One helix of the target, a bacterial holo-[acyl-carrier-protein] synthase, carries an arginine that the starting nanobody surrounds with side chains from its loops and framework. Everything said here about binding rests on computation, since structures and outcomes alike are modelled and none is measured.

The target is: MEIIGIGIDLQEIAPFKKQLQNHQQRFFSRLFTAGEREYCESKKNPAQHYAARFCAKEAAVKAVSSRADALITHFEIVSDEKKPKLVISSVEKDRPSFLDEVKFMVTLSHTDQYAVAQVLAFLA

The starting nanobody is: EVQLVESGGGLVQAGGSLGLSCSASGLTSPLYESGWYRQAPGKQREFVARIFDNGGTDYADTVKGRFTISRDNAKNTVYLQMNSLKPEDTAVYYCSSISRRFDEYWGQGTLVTVSS

The predicted pose of the binder on its target:
Amino acid sequence: MEIIGIGIDLQEIAPFKKQLQNHQQRFFSRLFTAGEREYCESKKNPAQHYAARFCAKEAAVKAVSSRADALITHFEIVSDEKKPKLVISSVEKDRPSFLDEVKFMVTLSHTDQYAVAQVLAFLA
Amino acid sequence: EVQLVESGGGLVQAGGSLGLSCSASGLTSPLYESGWYRQAPGKQREFVARIFDNGGTDYADTVKGRFTISRDNAKNTVYLQMNSLKPEDTAVYYCSSISRRFDEYWGQGTLVTVSS
């Protein structure tokens, strides 16, 4: 196992709540995949789920930054019922090829006001 | 009050080039992402290109290899260099940005007409 890097990101939840209240669908499609939007909007409090996913993708960008110039659009958070996973986006194909070799571990947390995510990027 | 102002639109012959610029004023937080969208008559507004705060760029398939987005952070200005222009590129081009606080801004648009 070779560690590439670690990333962390902290984000206020309120801006996402404001965008949901204003019905800004273009804003969310700008930053999130259809799958991420479907998941988040199925939740009682979508804003915190959106903020957490933004944090995770930003943390991933930071985690690989020594080896690749990544964008948040290269990543997707896929949720099953138990644990979110950070994966390479299936819809964005124009990305640094190095990302396809990388493995990720992600953890998320939040308060009422903030979301935080940490990502470890490594080669198996 | 934040304002985005596009400039550089005009009439150009097919095969020609045109540069657009978008100046931001009144910013209260740094920009996270800036981009260009376009709307042809009778069509929906579509994505053209964007640039993130880390310098990464993203393009619509229809413009890859012909258009280049760039920015000058000191001037709070985003540019779109359009080369090998086609009549199908005729549209109103809009600048749009998202701040680090996730406020979304739109310009008024600038008309680009590509004649055959």

Residues are numbered sequentially along each chain, without an antibody scheme. That arginine is the target's Arg30, and the target's Phe16, Phe27 and Leu31 form a hydrophobic patch nearby. Each mutant is compared with the baseline, the best design so far, and every edit is in the binder.

We begin with Arg50→Lys in CDR2 and Ser97→Glu in CDR3, a mutant predicted to bind far worse. Arg50 hydrogen-bonds to the backbone of the target's Arg30, while Ser97 only grazes that residue. The mutant has no reliable pose, and either edit could be responsible.

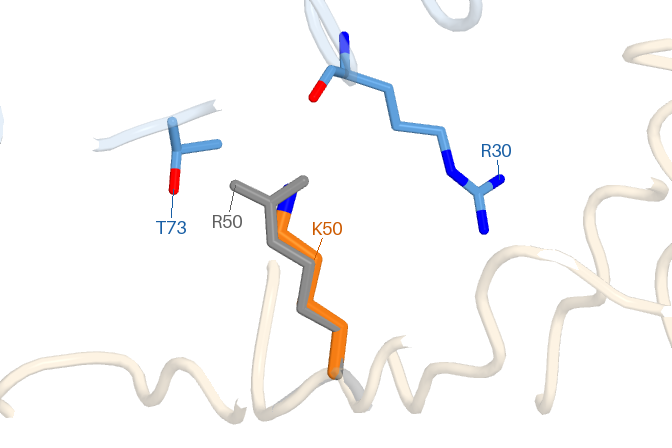
Arg50→Lys, laid onto the baseline pose near target Arg30 and Thr73, with the old side chain gray, the new one orange and target residues blue. The close-ups each come from a single predicted structure, whose polar contacts are dashed; the description keeps to bonds found in a majority of the models.

Glu33→Asp in CDR1 with Ser96→Lys in CDR3 is also predicted to bind far worse. Glu33 forms a salt bridge with the target's Arg30, and Ser96 hydrogen-bonds to it. No dependable pose emerges, perhaps because lysine brings bulk and positive charge up against the arginine.

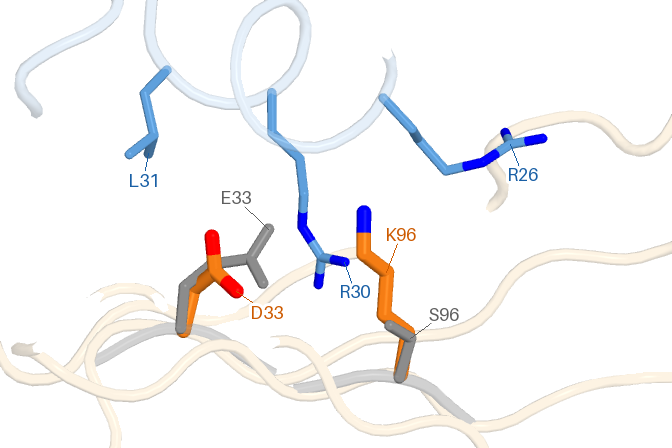
Ser96→Lys and Glu33→Asp, laid onto the baseline pose by target Arg26, Arg30 and Leu31.

With Tyr32→Trp in CDR1 and Glu104→Gly in CDR3, predicted binding is much worse. Tyr32 lies against the target's Phe54, Glu58 and Ile72 and hydrogen-bonds to Glu58; Glu104 pairs with the target's Arg30. Tryptophan lacks the hydroxyl, glycine lacks the charge, and the pose becomes uncertain.

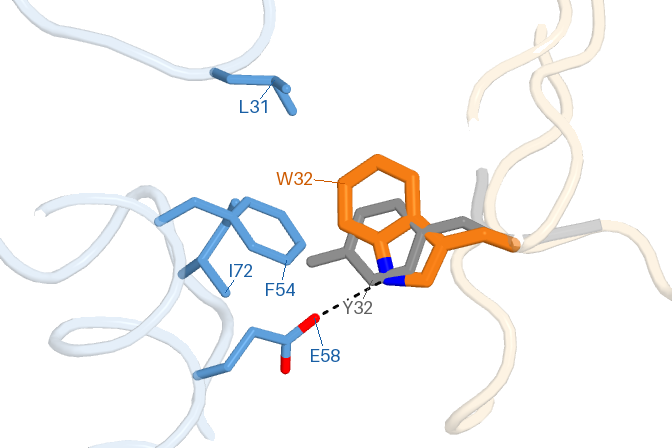
Tyr32→Trp with target Phe54, Glu58 and Ile72.

Tyr32→Asp alone is predicted to bind far worse, again without a trustworthy pose. Aspartate removes the ring and would set a negative charge near the target's Glu58, both plausible costs.

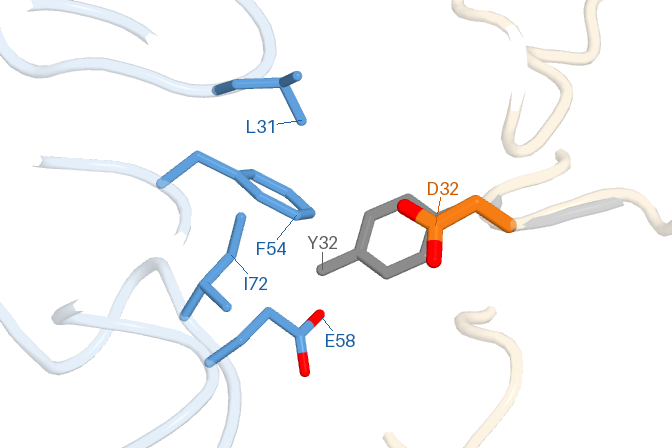
Tyr32→Asp, laid onto the baseline pose by target Phe54, Glu58 and Ile72.

Next come Ile98→Thr and Arg100→Asn in CDR3, and the mutant is expected to bind much worse. Ile98 rests on the target's Phe27 and Arg30, and Arg100 forms a salt bridge with its Glu58. Hydrophobic surface and a charge go together, leaving no credible pose to separate their effects.

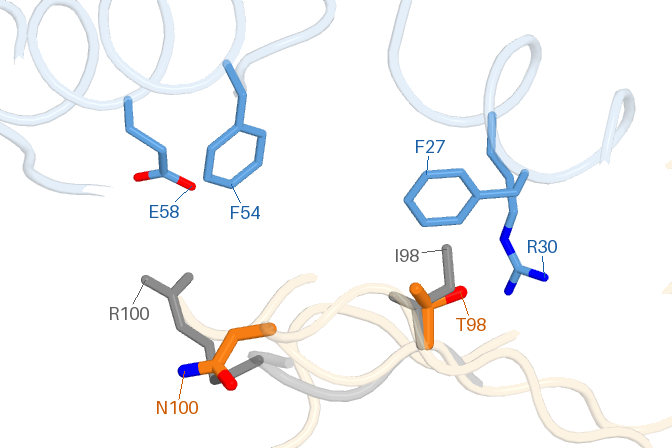
Ile98→Thr and Arg100→Asn, laid onto the baseline pose by target Phe27, Arg30 and Glu58.

Phe52→Met in CDR2 is predicted to bind far worse. The ring sits against the target's Leu71, and with methionine the binder cannot be placed reliably. Both side chains are hydrophobic, so a flat, rigid shape seems to matter.

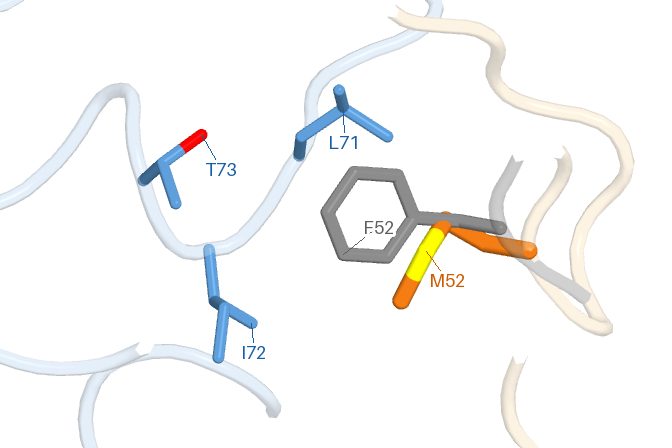
Phe52→Met with target Leu71, Ile72 and Thr73.

The Glu33→Leu mutant is predicted to bind better. It gives up the salt bridge to the target's Arg30, and leucine only brushes that residue and Leu31. The binder's framework Tyr37 gains a hydrogen bond to Arg30, while its Arg50, Asn54 and Ser96 lose hydrogen bonds involving backbone atoms. These contacts do not readily explain the gain, though leucine may better suit the edge of the hydrophobic patch. This becomes the baseline.

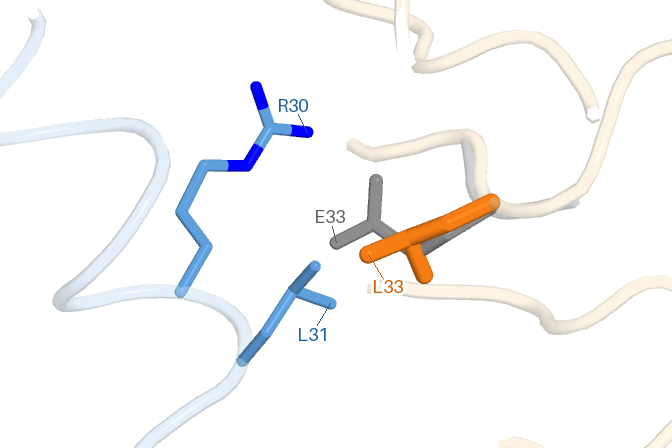
Glu33→Leu with target Arg30 and Leu31.

For Ser96→Gln, the prediction is far worse binding. Serine hydrogen-bonds to the target's Arg30. Glutamine could do so in principle, yet no convincing pose results, which suggests limited room.

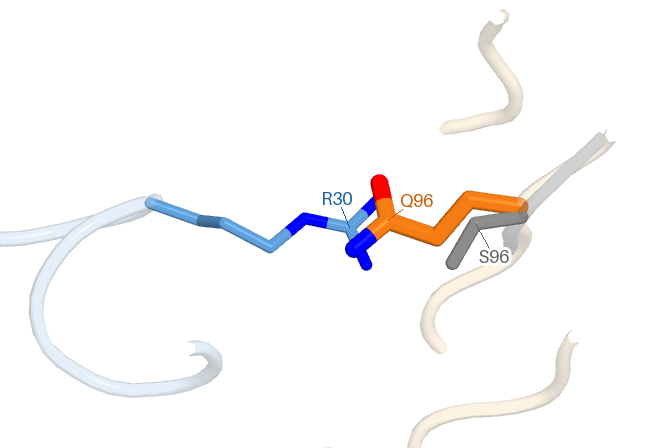
Ser96→Gln, laid onto the baseline pose by target Arg30.

Combining Asp58→Ser in CDR2 with Phe102→Leu in CDR3 gives a mutant predicted to bind better. Asp58 sits near the target's Glu92 and Asp94, and serine presumably relieves that repulsion. Leu102 keeps the contacts with the target's Pro15, Phe16 and Phe27 and the backbone hydrogen bond to Gln19, but gives up Gln11, Leu31 and Phe54. Neither edit can take sole credit. Both join Leu33 in the baseline, where the Asn54 and Ser96 bonds lost earlier reappear.

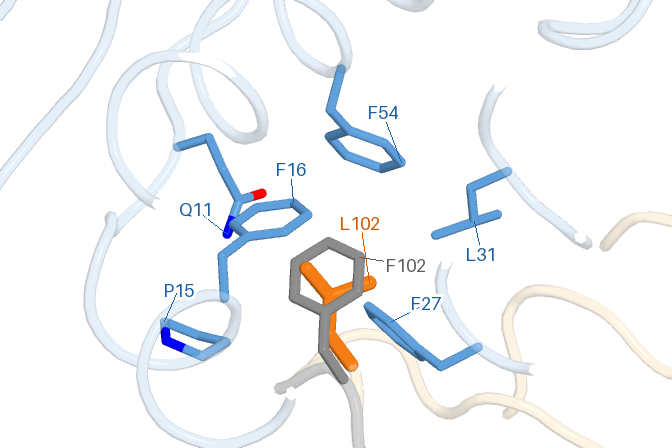
Phe102→Leu with target Pro15, Phe16, Phe27, Leu31 and Phe54.

Tyr32→Asp with Gly35→Ser, both in CDR1, is predicted to bind much worse. Gly35 has only slight contact with the target's Arg30, and the mutant finds no reliable pose. Given the earlier aspartate result, losing the tyrosine is probably enough.

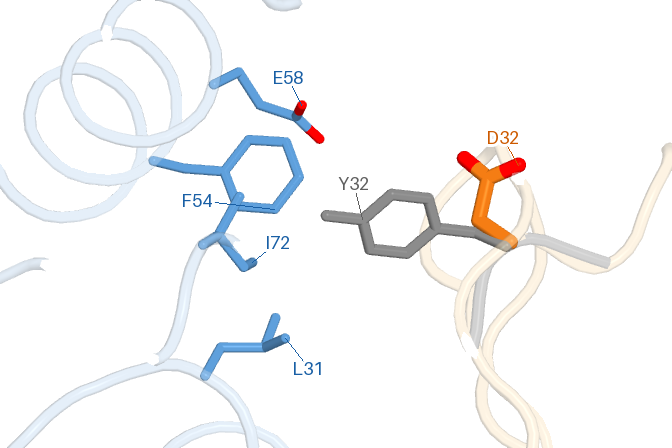
Tyr32→Asp with target Leu31, Phe54, Glu58 and Ile72.

Ser96→Thr and Ile98→Val together are predicted to bind worse. Threonine still hydrogen-bonds to the target's Arg30 and presses against it, but the backbone bond goes, as does the bond from the binder's Tyr37. Valine reaches the target's Phe27 but loses Arg30 and Leu31. Even small changes in size appear to disturb this region.

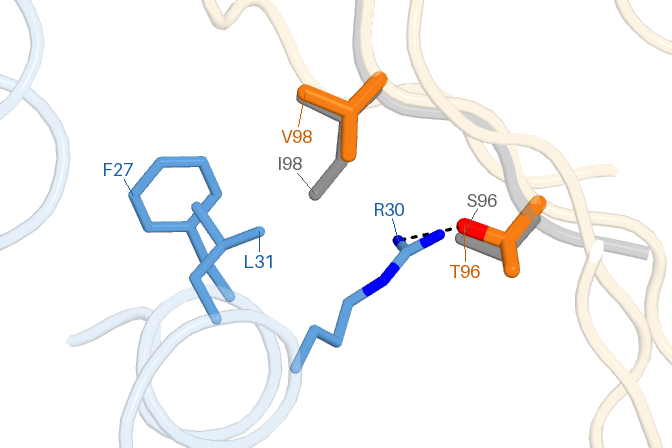
Ile98→Val and Ser96→Thr with target Phe27, Arg30 and Leu31.

Pair Thr57→Asn in CDR2 with Ser96→Asn, and predicted binding is far worse. Position 57 stays marginal, near the target's Leu71. Asn96 hydrogen-bonds to the target's Arg30 but loses the backbone bond, while the binder's Ile98 and Trp106 come away from the target's Leu31 and Arg26, respectively. Crowding at 96 is a likely contributor.

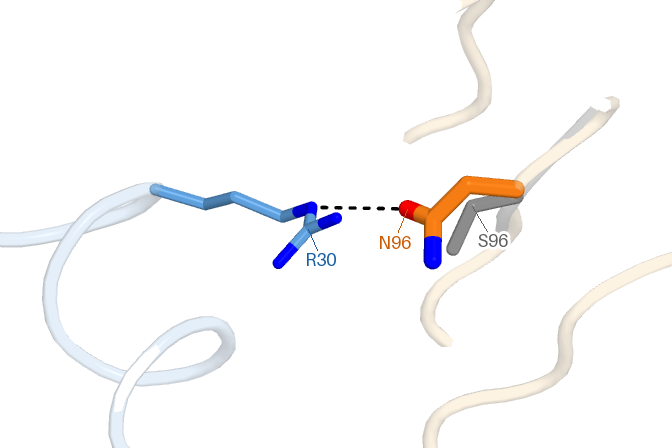
Ser96→Asn with target Arg30.

Ser96→Arg is predicted to bind far worse. In place of serine's hydrogen bonds, it offers the target's Arg30 a large side chain of like charge, and no dependable pose is found. Every replacement so far is bigger than serine, so size may be the common problem.

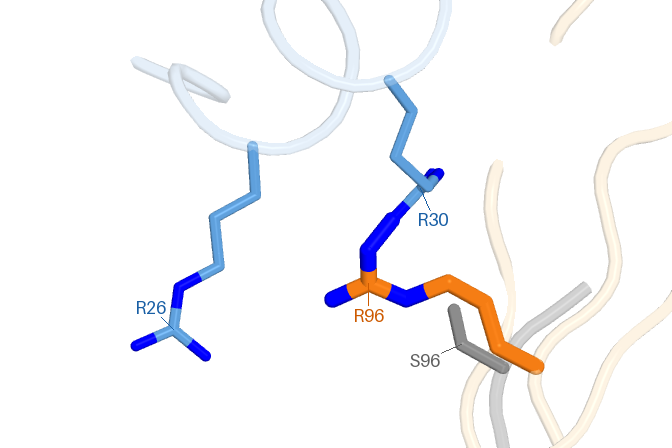
Ser96→Arg with target Arg26 and Arg30.

Arg101→Gly in CDR3 leaves predicted binding about the same. Either residue merely skims the target's Pro15, so this side chain seems to contribute little. The baseline keeps arginine.

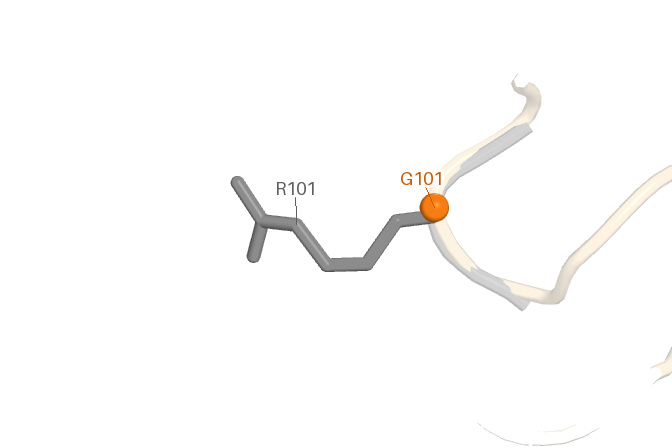
Arg101→Gly, with no target residue close enough to draw.

Arg50→Gln is likewise predicted to bind about as well as the baseline, and is not kept. By now Arg50 only grazes the target's Arg30 and Thr73, and glutamine grazes just Thr73. A positive charge looks dispensable here in this baseline.

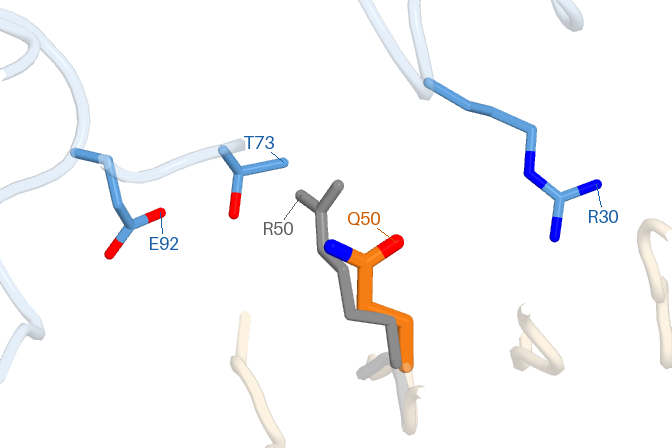
Arg50→Gln with target Arg30, Thr73 and Glu92.

The mutant carrying Gly56→Lys in CDR2 and Leu102→Asp is expected to bind far worse. Gly56 is at the fringe, by the target's Leu71, whereas Leu102 covers its Pro15, Phe16 and Phe27. No credible pose remains. Burying a charge on that patch would be costly, though the lysine may contribute too.

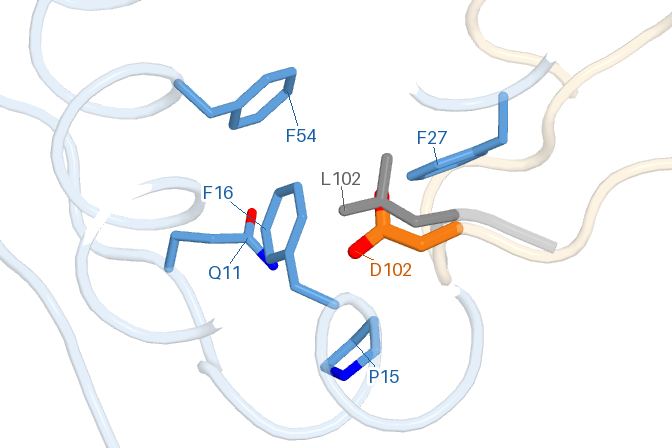
Leu102→Asp, laid onto the baseline pose by target Pro15, Phe16 and Phe27.

Tyr32→Ile with Glu104→Asp is predicted to bind worse. Isoleucine retains the target's Phe54 but loses Ile72 and Glu58, hydrogen bond included. Asp104 preserves both the salt bridge to the target's Arg30 and the contact with its Phe27, which points toward position 32 as the cost. The binder's Tyr37 also loses its hydrogen bond, and a new salt bridge from its Arg50 to the target's Glu92 does not compensate.

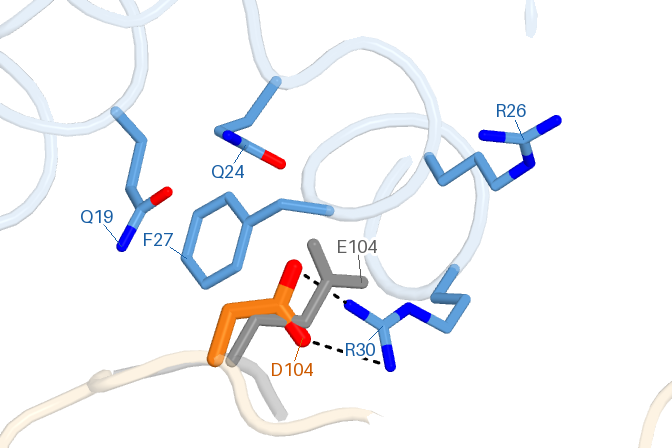
Glu104→Asp with target Arg26, Phe27 and Arg30.

With Ser34→Phe in CDR1 and Ser58→Phe, the mutant is predicted to bind much worse. Phe34 has as little contact with the target's Arg30 as serine does, and Phe58 leans on the target's charged Glu92. The binder's Arg100 gains a salt bridge to the target's Glu58, but its Tyr32 no longer packs there. The added bulk may shift the loops, though the contacts leave so large a drop unexplained.

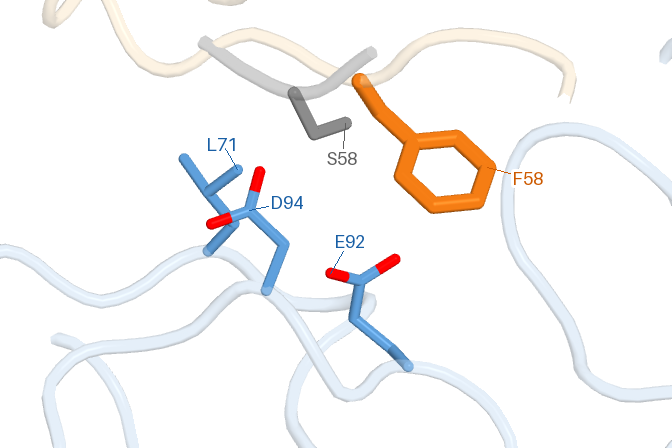
Ser58→Phe with target Leu71, Glu92 and Asp94.

The best design overall carries Glu33→Leu, Asp58→Ser and Phe102→Leu. It is predicted to bind far better than the start, with a confidently modelled interface.

Its sequence is: EVQLVESGGGLVQAGGSLGLSCSASGLTSPLYLSGWYRQAPGKQREFVARIFDNGGTSYADTVKGRFTISRDNAKNTVYLQMNSLKPEDTAVYYCSSISRRLDEYWGQGTLVTVSS

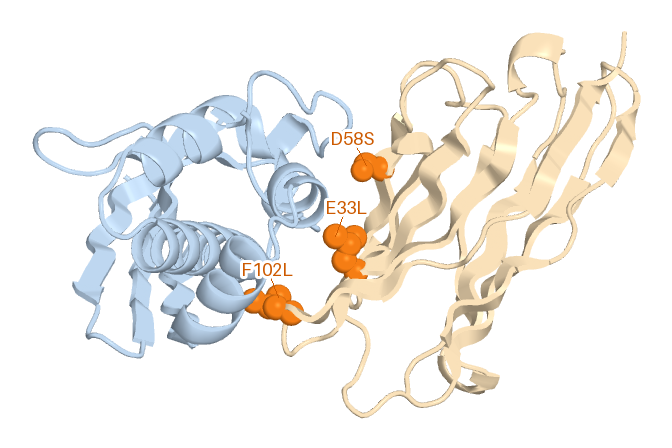
The final complex, with the target pale blue, the binder pale orange and the side chains that differ from the start as orange spheres.

So what does this target want? Around its Arg30, the predictions favor a small serine at binder position 96, with hydrogen bonding from Tyr37 and an acid at 104, but leucine over glutamate at 33. On its hydrophobic patch they favor isoleucine at 98 and a nonpolar residue such as leucine at 102. They favor tyrosine at 32, offering a ring to the target's Phe54 and Ile72 and a hydroxyl to its Glu58, and phenylalanine at 52 against its Leu71. Near the target's Glu92 and Asp94, a small neutral residue at 58 appears to suit, while binder positions 50 and 101 show some latitude. The predictions argue against enlarging 96, giving up the rings at 32 or 52, and, less certainly, putting charge on the hydrophobic patch or bulk at 34 and 58.